# Editing an antibody Fv against a PhoU domain-containing protein

The starting design is a 228-residue antibody Fv with no reliably modelled position on its target, a PhoU domain-containing protein from Dictyobacter. All structures here are computer models, and their binding effects are predicted rather than measured.

Target sequence: MAGSQVAVLRQQIESICFSMNRGLSGLASGTARHTFIVHKHMELQSAQEQLAHVIGDEKSIVTMCEIYERSVVDG

Starting design: VH: QVQLQESGPGLVKPSETLSLTCAVSGYSIIEMLGWGWIRQPPGKGLEWIGSISLGIFTKYNPSLKSRVTISVDTSKNQFSLKLSSVTAADTAVYYCAGSRSVRRGFDNWGQGTLVTVSS VL: QSVLTQPPSVSAAPGQKVTISCSGSSSIMGSNGVSWYQQLPGTAPKKLIYDDSKRPSGIPDRFSGSKSGTSATLGITGLQTGDEADYYCGTREDVFNVVFGGGTKLEIK

The prefixes H: and L: mark the antibody's heavy and light chains, each numbered sequentially. Unprefixed residues, such as H41 or L24, belong to the target. Each candidate is made from and compared with the current lead, initially the starting design.

## Candidate 1

H:E31L in CDR-H1 and H:R100F in CDR-H3 replace charged residues whose contacts are unknown. Predicted affinity is essentially unchanged, and neither edit is kept. A pose does emerge: H:L31 meets L24 and I37, its backbone hydrogen bonds to Y68, and H:F100 grazes E69 and V73. These contacts do not explain the flat result.

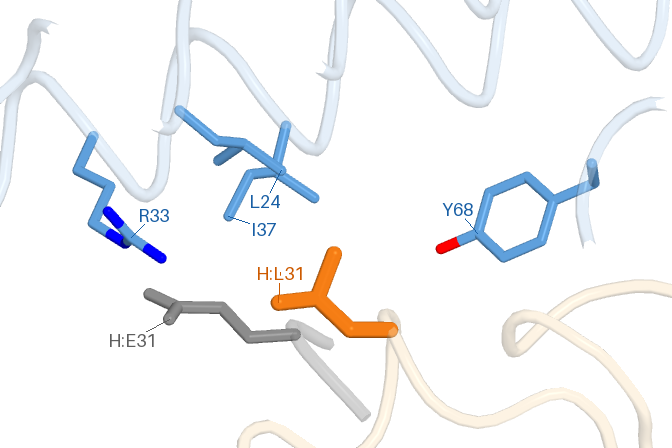
H:E31L near L24, R33, I37 and Y68, with the old side chain gray, the new one orange and target residues blue. Dashes in these pictures mark polar contacts in a single prediction; the discussion ignores those that don't recur across predictions.

## Candidate 2

H:V102L in CDR-H3 and L:V95E in CDR-L3 replace valines with no established contacts. The pair is predicted to strengthen binding and is carried forward. The Fv now has a defined pose, with H:L102 against C65 and L:E95 against V62. Longer side chains may reach the helical surface more easily, though their contributions cannot be separated.

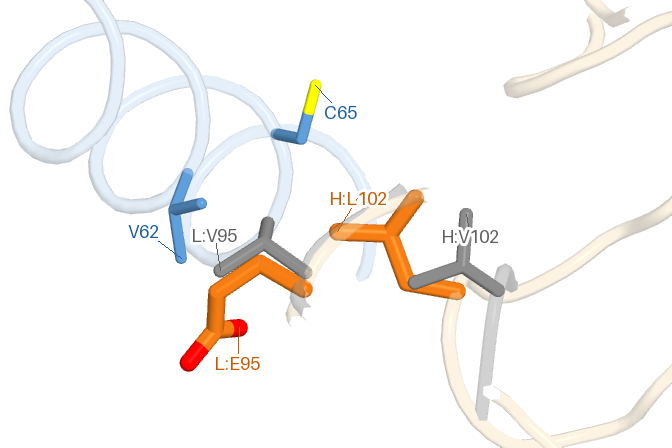
L:V95E and H:V102L near V62 and C65, with the old binder overlaid on the new pose.

## Candidate 3

H:L33R replaces a CDR-H1 leucine touching C65, and L:F96H a CDR-L3 phenylalanine resting on E58, I61 and V62. Predicted affinity decreases, so the current lead stands. The pose becomes uncertain, plausibly because charged or polar groups suit this largely nonpolar patch poorly.

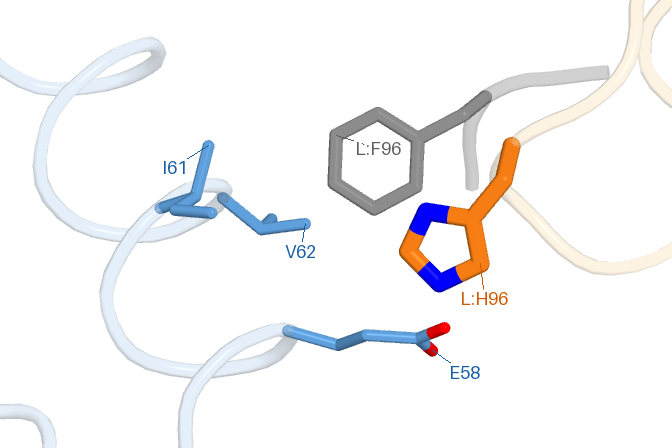
L:F96H near E58, I61 and V62, with the candidate overlaid on the earlier pose.

## Candidate 4

H:L33P alters the leucine beside C65, while H:R104T removes a CDR-H3 arginine salt-bridged to D74. The result is a predicted loss, and both are dropped. No dependable pose remains. Proline may distort the loop, and threonine cannot supply the charge that paired with D74.

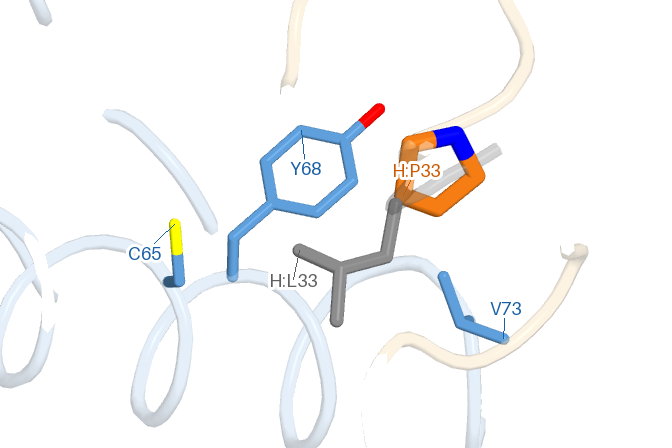
H:L33P near C65, Y68 and V73.

## Candidate 5

H:I30V shortens a CDR-H1 residue that touches I37 and H41 and makes backbone hydrogen bonds to H41 and Y68. H:L102F enlarges the residue against C65. Predicted affinity stays about level, and the current lead is retained.

H:V30 keeps only I37, while H:F102 trades C65 for a backbone hydrogen bond to E69. H:L33 shifts from C65 to Y68, H:E31 leans on R33 but loses its bond to Y68, and H:R100 leaves V73. These changes may roughly cancel.

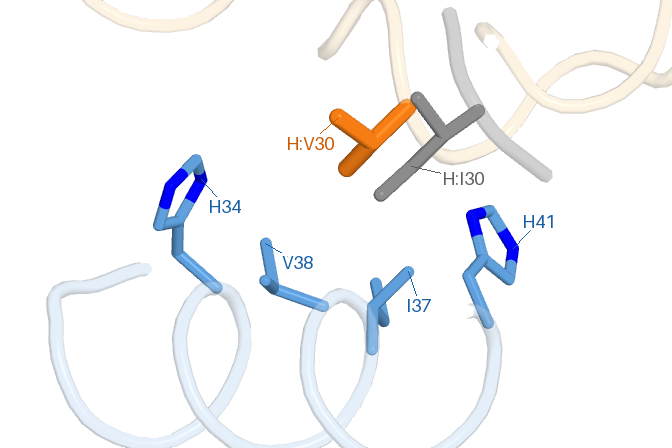
H:I30V near H34, I37, V38 and H41.

## Candidate 6

The edits are H:S28R, H:E31K and H:I56G. H:S28 skims I37, and H:I56 in CDR-H2 touches Q45. H:E31 contacts L24 and I37, salt-bridges to R33 and bonds to Y68 through its backbone. A large predicted loss rules the set out. The model no longer settles on a pose. Added positive charge near R33 is probably repulsive, and glycine leaves no side chain to meet Q45.

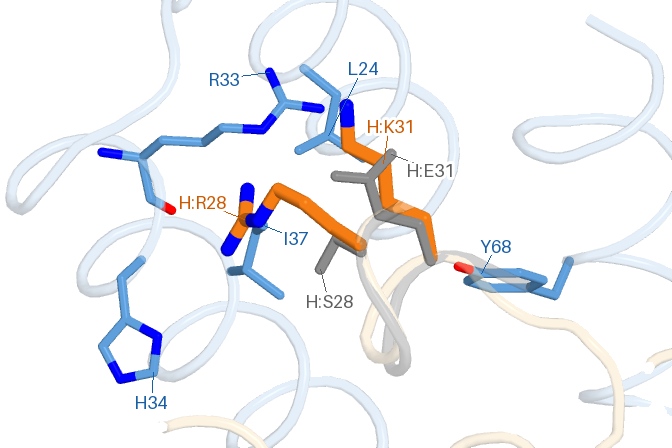
H:E31K and H:S28R near L24, R33, I37 and Y68, with the candidate overlaid on the earlier pose.

## Candidate 7

H:L33I, H:L54D and H:I56T change residues that touch, respectively, C65, the M64 and Y68 pair, and Q45. Together they are predicted to weaken binding and are discarded. The placement is again uncertain. The likeliest cost is aspartate in CDR-H2, since burying a charge against methionine and tyrosine means stripping away its water.

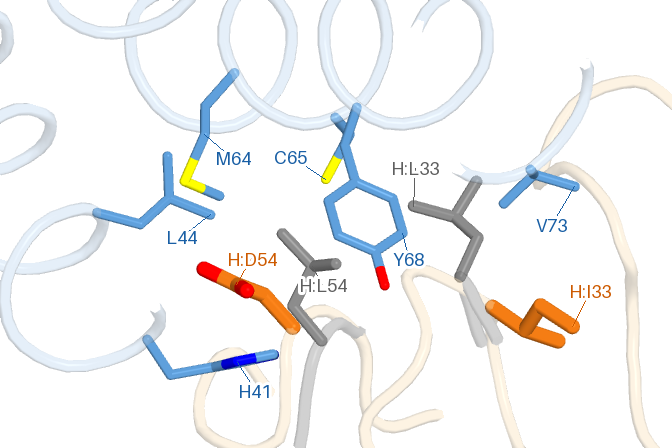
H:L54D and H:L33I near H41, M64, C65 and Y68, with the candidate overlaid on the earlier pose.

## Candidate 8

H:I30F enlarges the residue against I37 and H41, H:R100V shortens the one against V73, and L:F96K replaces the ring over E58, I61 and V62. Predicted affinity decreases, and none is kept. Without a reliable pose the cause is unclear, but the new ring may crowd its site, and lysine would cover I61 and V62 poorly.

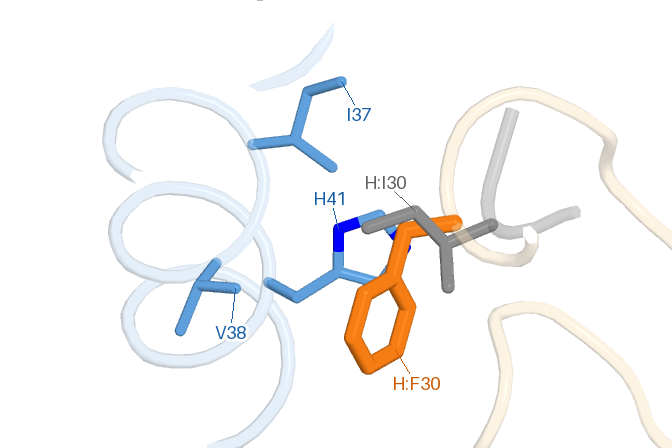
H:I30F near I37, V38 and H41.

## Candidate 9

H:L33N and H:L54Y replace the leucines on C65 and on M64 and Y68. H:F57D replaces a CDR-H2 ring touching Q48, I61 and M64. The candidate is predicted to weaken binding greatly and is set aside. Its pose is unresolved. All three edits bring polar groups to a mostly hydrophobic surface, and the aspartate may also be repelled by E58.

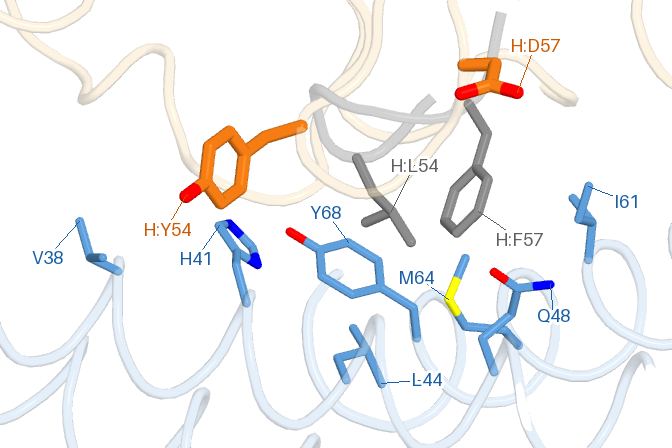
H:L54Y and H:F57D near H41, Q48, I61, M64 and Y68.

## Candidate 10

H:L54Q puts an amide where leucine meets M64 and Y68, and H:R103N replaces a CDR-H3 arginine salt-bridged to E69. This gives a predicted loss, leaving the current lead in place. No firm pose is found. Giving up either the nonpolar contact or the charge pair could account for the result.

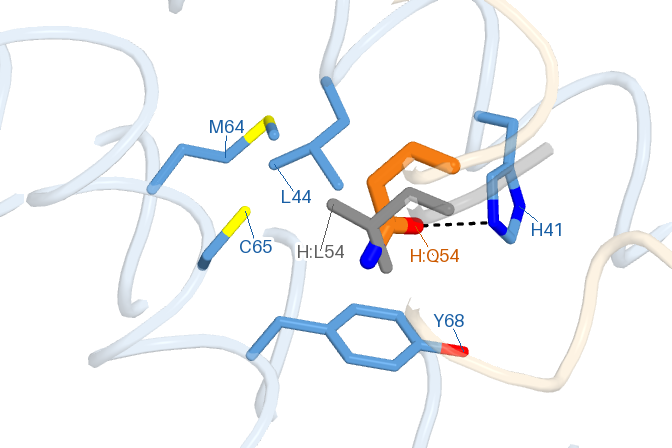
H:L54Q near H41, M64, C65 and Y68.

## Candidate 11

H:F57Y adds a hydroxyl to the ring on Q48, I61 and M64, and H:T58A trims a neighbor with no persistent target contact. The outcome is a large predicted gain, and this becomes the current lead.

H:Y57 keeps I61 and now lies against E58, hydrogen bonding to it. H:I56 picks up M64, and H:I30 reaches V38. Tyrosine seems suited to this boundary between nonpolar and acidic surface, although H:A58, still out of contact, could help by reshaping the loop.

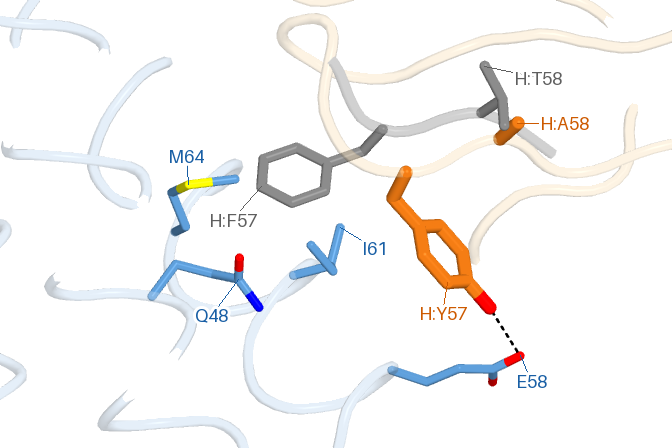
H:F57Y and H:T58A near Q48, E58, I61 and M64.

## Candidate 12

H:S53Y enlarges a CDR-H2 serine that brushes I61 and C65. H:S101L replaces a CDR-H3 serine that touches and hydrogen bonds to E69. Predicted affinity decreases sharply, so both are dropped.

H:Y53 only grazes C65, and H:L101 touches E69 without the hydrogen bond. H:L102 loses C65, and H:R104 its salt bridge to D74. The added bulk may displace CDR-H3.

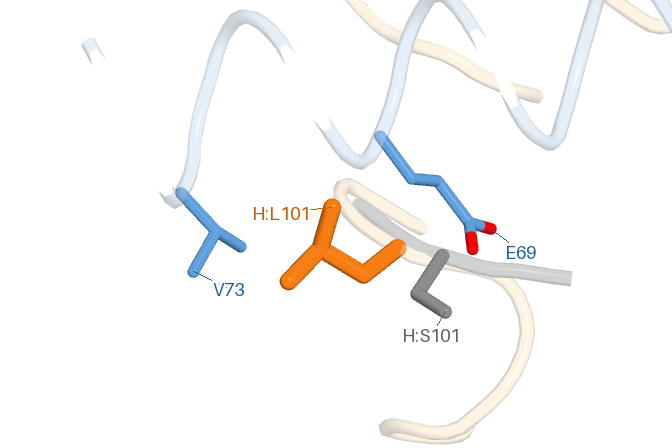
H:S101L near E69 and V73.

## Candidate 13

H:Y57F removes the hydroxyl bonded to E58 from the ring beside I61. H:R100P replaces the arginine on V73, and L:V98P changes a CDR-L3 residue without lasting target contact. The set brings a large predicted loss and is not kept.

H:F57 returns to Q48, I61 and M64, H:P100 scarcely reaches V73, and L:P98 stays out of contact. H:I30 loses H41, H:I56 loses M64, and a salt bridge from H:R104 to E69 disappears. The hydroxyl may matter, but the prolines could equally have disturbed their loops.

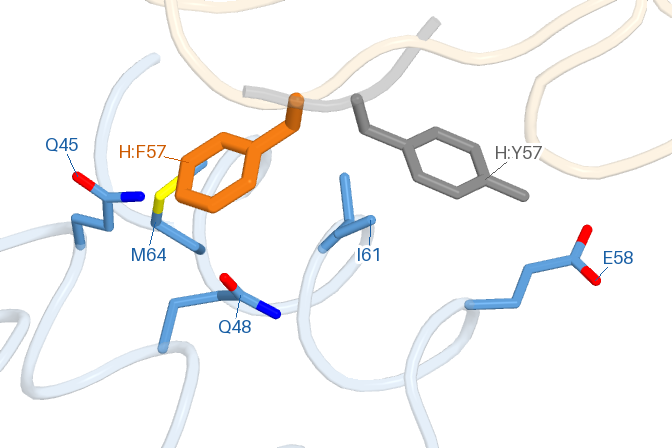
H:Y57F near Q45, Q48, E58, I61 and M64.

## Candidate 14

H:I30L reshapes the residue on I37, V38 and H41. H:L54F enlarges one that touches M64 and Y68 and bonds to H41 through its backbone, and H:L102W enlarges the one on C65. Predicted affinity increases substantially, and all three enter the current lead.

H:L30 keeps the same neighbors and adds a backbone hydrogen bond to H41. H:F54 lacks that bond but spans M64, C65 and Y68, while H:W102 only brushes C65. H:Y57 gains D57 but loses its hydrogen bond to E58, H:I56 leaves M64, and H:R104 exchanges its E69 salt bridge for contact with V73. Fuller nonpolar packing is a plausible explanation, though no edit is isolated.

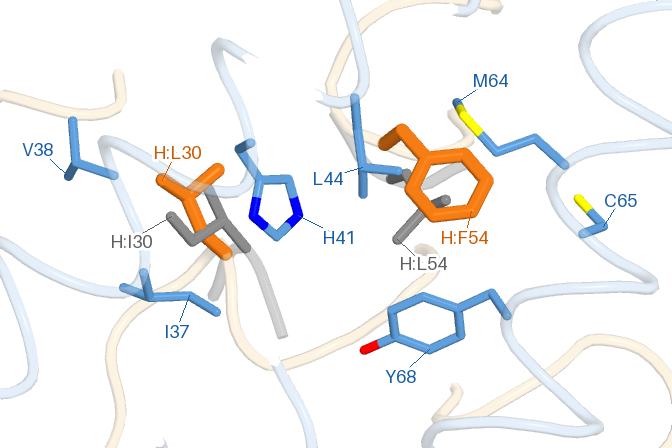
H:L54F and H:I30L near I37, V38, H41, M64, C65 and Y68.

## Candidate 15

H:F54N replaces the ring across M64, C65 and Y68, and H:K59R changes a CDR-H2 lysine salt-bridged to E58. The pair is predicted to weaken binding markedly and is discarded.

H:R59 preserves the salt bridge, whereas H:N54 keeps only M64 and adds a backbone bond to H41. H:Y57 loses D57 and E58, and H:R104 takes over E69 from H:R103. The missing ring is the likelier cause, consistent with earlier polar replacements here.

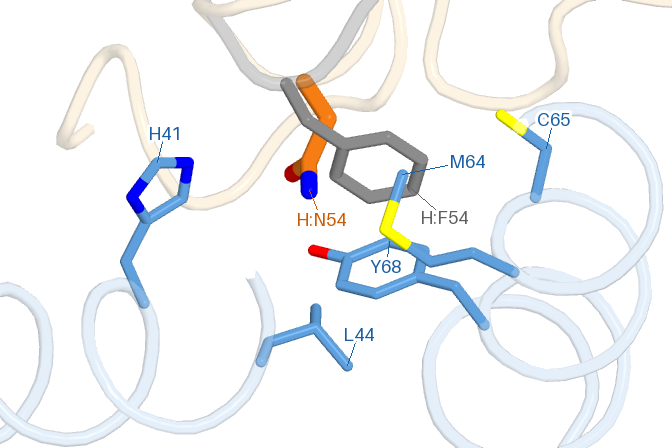
H:F54N near H41, M64, C65 and Y68.

## Candidate 16

H:M32P changes a CDR-H1 methionine that skims Y68, and H:S101L again replaces the serine bonded to E69. A large predicted loss leaves the current lead unchanged.

H:P32 makes no lasting contact, and H:L101 touches E69 and V72 without a hydrogen bond. H:S28 gains I37, but H:Y57 loses D57, H:K59 loses E58, and H:R100 loses V73. Both candidates with H:S101L fare poorly, suggesting that serine's hydroxyl or small size matters, though neither tests it alone.

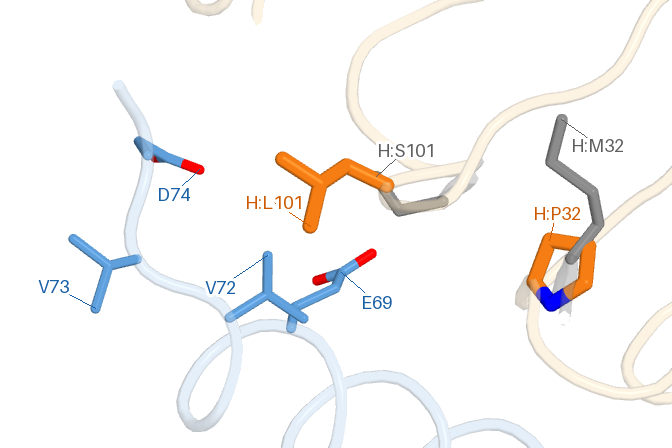
H:S101L and H:M32P near E69, V72, V73 and D74.

## Candidate 17

H:E31I replaces the glutamate that touches I37 and pairs with R33. H:L33P changes the leucine on C65 and Y68, and H:R104Y the arginine that touches V73 and pairs with D74. Predicted affinity decreases steeply, and none is carried forward.

H:I31 meets L24 and I37 and bonds to Y68 through its backbone, H:P33 retains only Y68, and H:Y104 disengages. H:R100 also leaves V73. Contacts gained by H:S28, H:Y57 and H:W102 apparently cannot offset the lost charge pairs and packing.

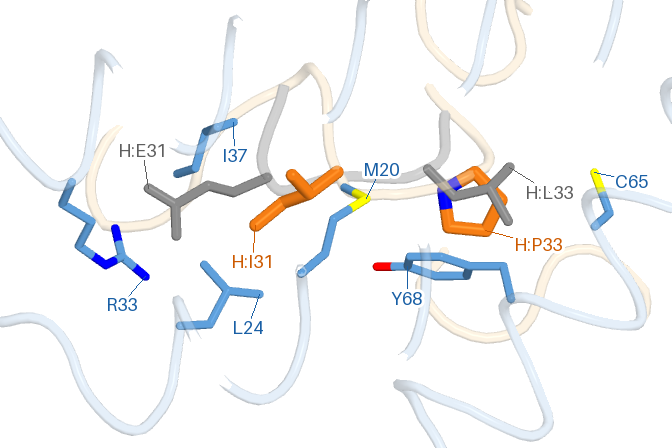
H:E31I and H:L33P near L24, R33, I37, C65 and Y68.

## Candidate 18

H:G34S adds a side chain at a CDR-H1 position without stable target contact, and L:F96I replaces the ring on E58, I61 and V62. The result is a large predicted loss, and both are dropped.

H:S34 remains out of contact, and L:I96 misses I61. H:W102 settles against C65, but H:R100 leaves V73 and L:D94 sits close to the like-charged E58. Hydrophobicity alone may not replace the ring's reach, although losing glycine could also strain CDR-H1.

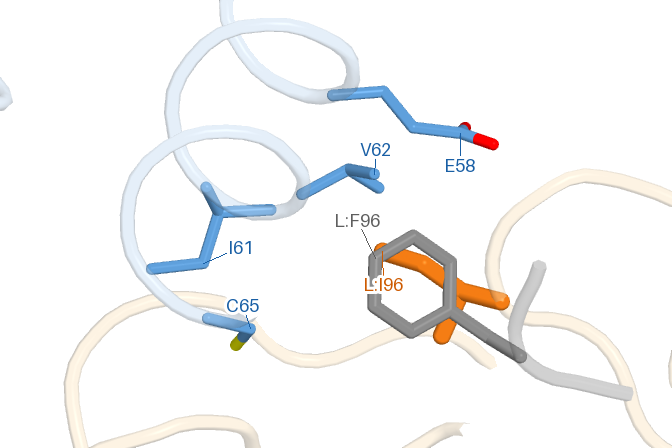
L:F96I near E58, I61, V62 and C65.

## What the predictions favor

Candidate 14 is the best design, with a confidently modelled interface and a large predicted gain over the start. It carries H:I30L, H:L54F, H:F57Y, H:T58A, H:V102W and L:V95E.

Final design: VH: QVQLQESGPGLVKPSETLSLTCAVSGYSILEMLGWGWIRQPPGKGLEWIGSISFGIYAKYNPSLKSRVTISVDTSKNQFSLKLSSVTAADTAVYYCAGSRSWRRGFDNWGQGTLVTVSS VL: QSVLTQPPSVSAAPGQKVTISCSGSSSIMGSNGVSWYQQLPGTAPKKLIYDDSKRPSGIPDRFSGSKSGTSATLGITGLQTGDEADYYCGTREDEFNVVFGGGTKLEIK

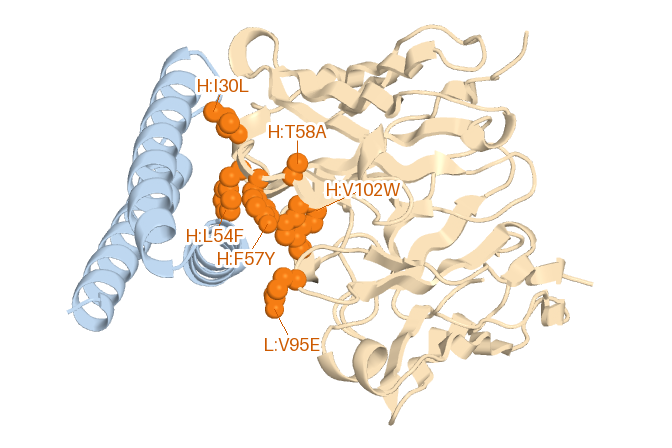
The final complex, with the target pale blue, the binder pale orange and side chains that differ from the start shown as orange spheres.

Because edits came in groups, the preferences at individual positions are inferences. The predictions favor a hydrophobic center: H:F54 and H:L33 cover the patch formed by M64, C65 and Y68, while aliphatic H:L30 fits against I37, V38 and H41. Aromatic rings suit the surface around E58 and I61, where H:Y57 and L:F96 sit. H:I56 on Q45, H:R100 on V73 and L:E95 on V62 extend the contact.

Around this center, the models favor complementary charge: acidic H:E31 for R33, and basic H:K59, H:R103 and H:R104 for E58, E69 and D74. Small, polar H:S101 adds a hydrogen bond to E69.

They disfavor polar or charged replacements for H:L33, H:F54 and L:F96, positive charge near R33, bulk at H:S53 and H:S101, prolines in the binding loops, and removal of the arginines that pair with the target's acidic residues.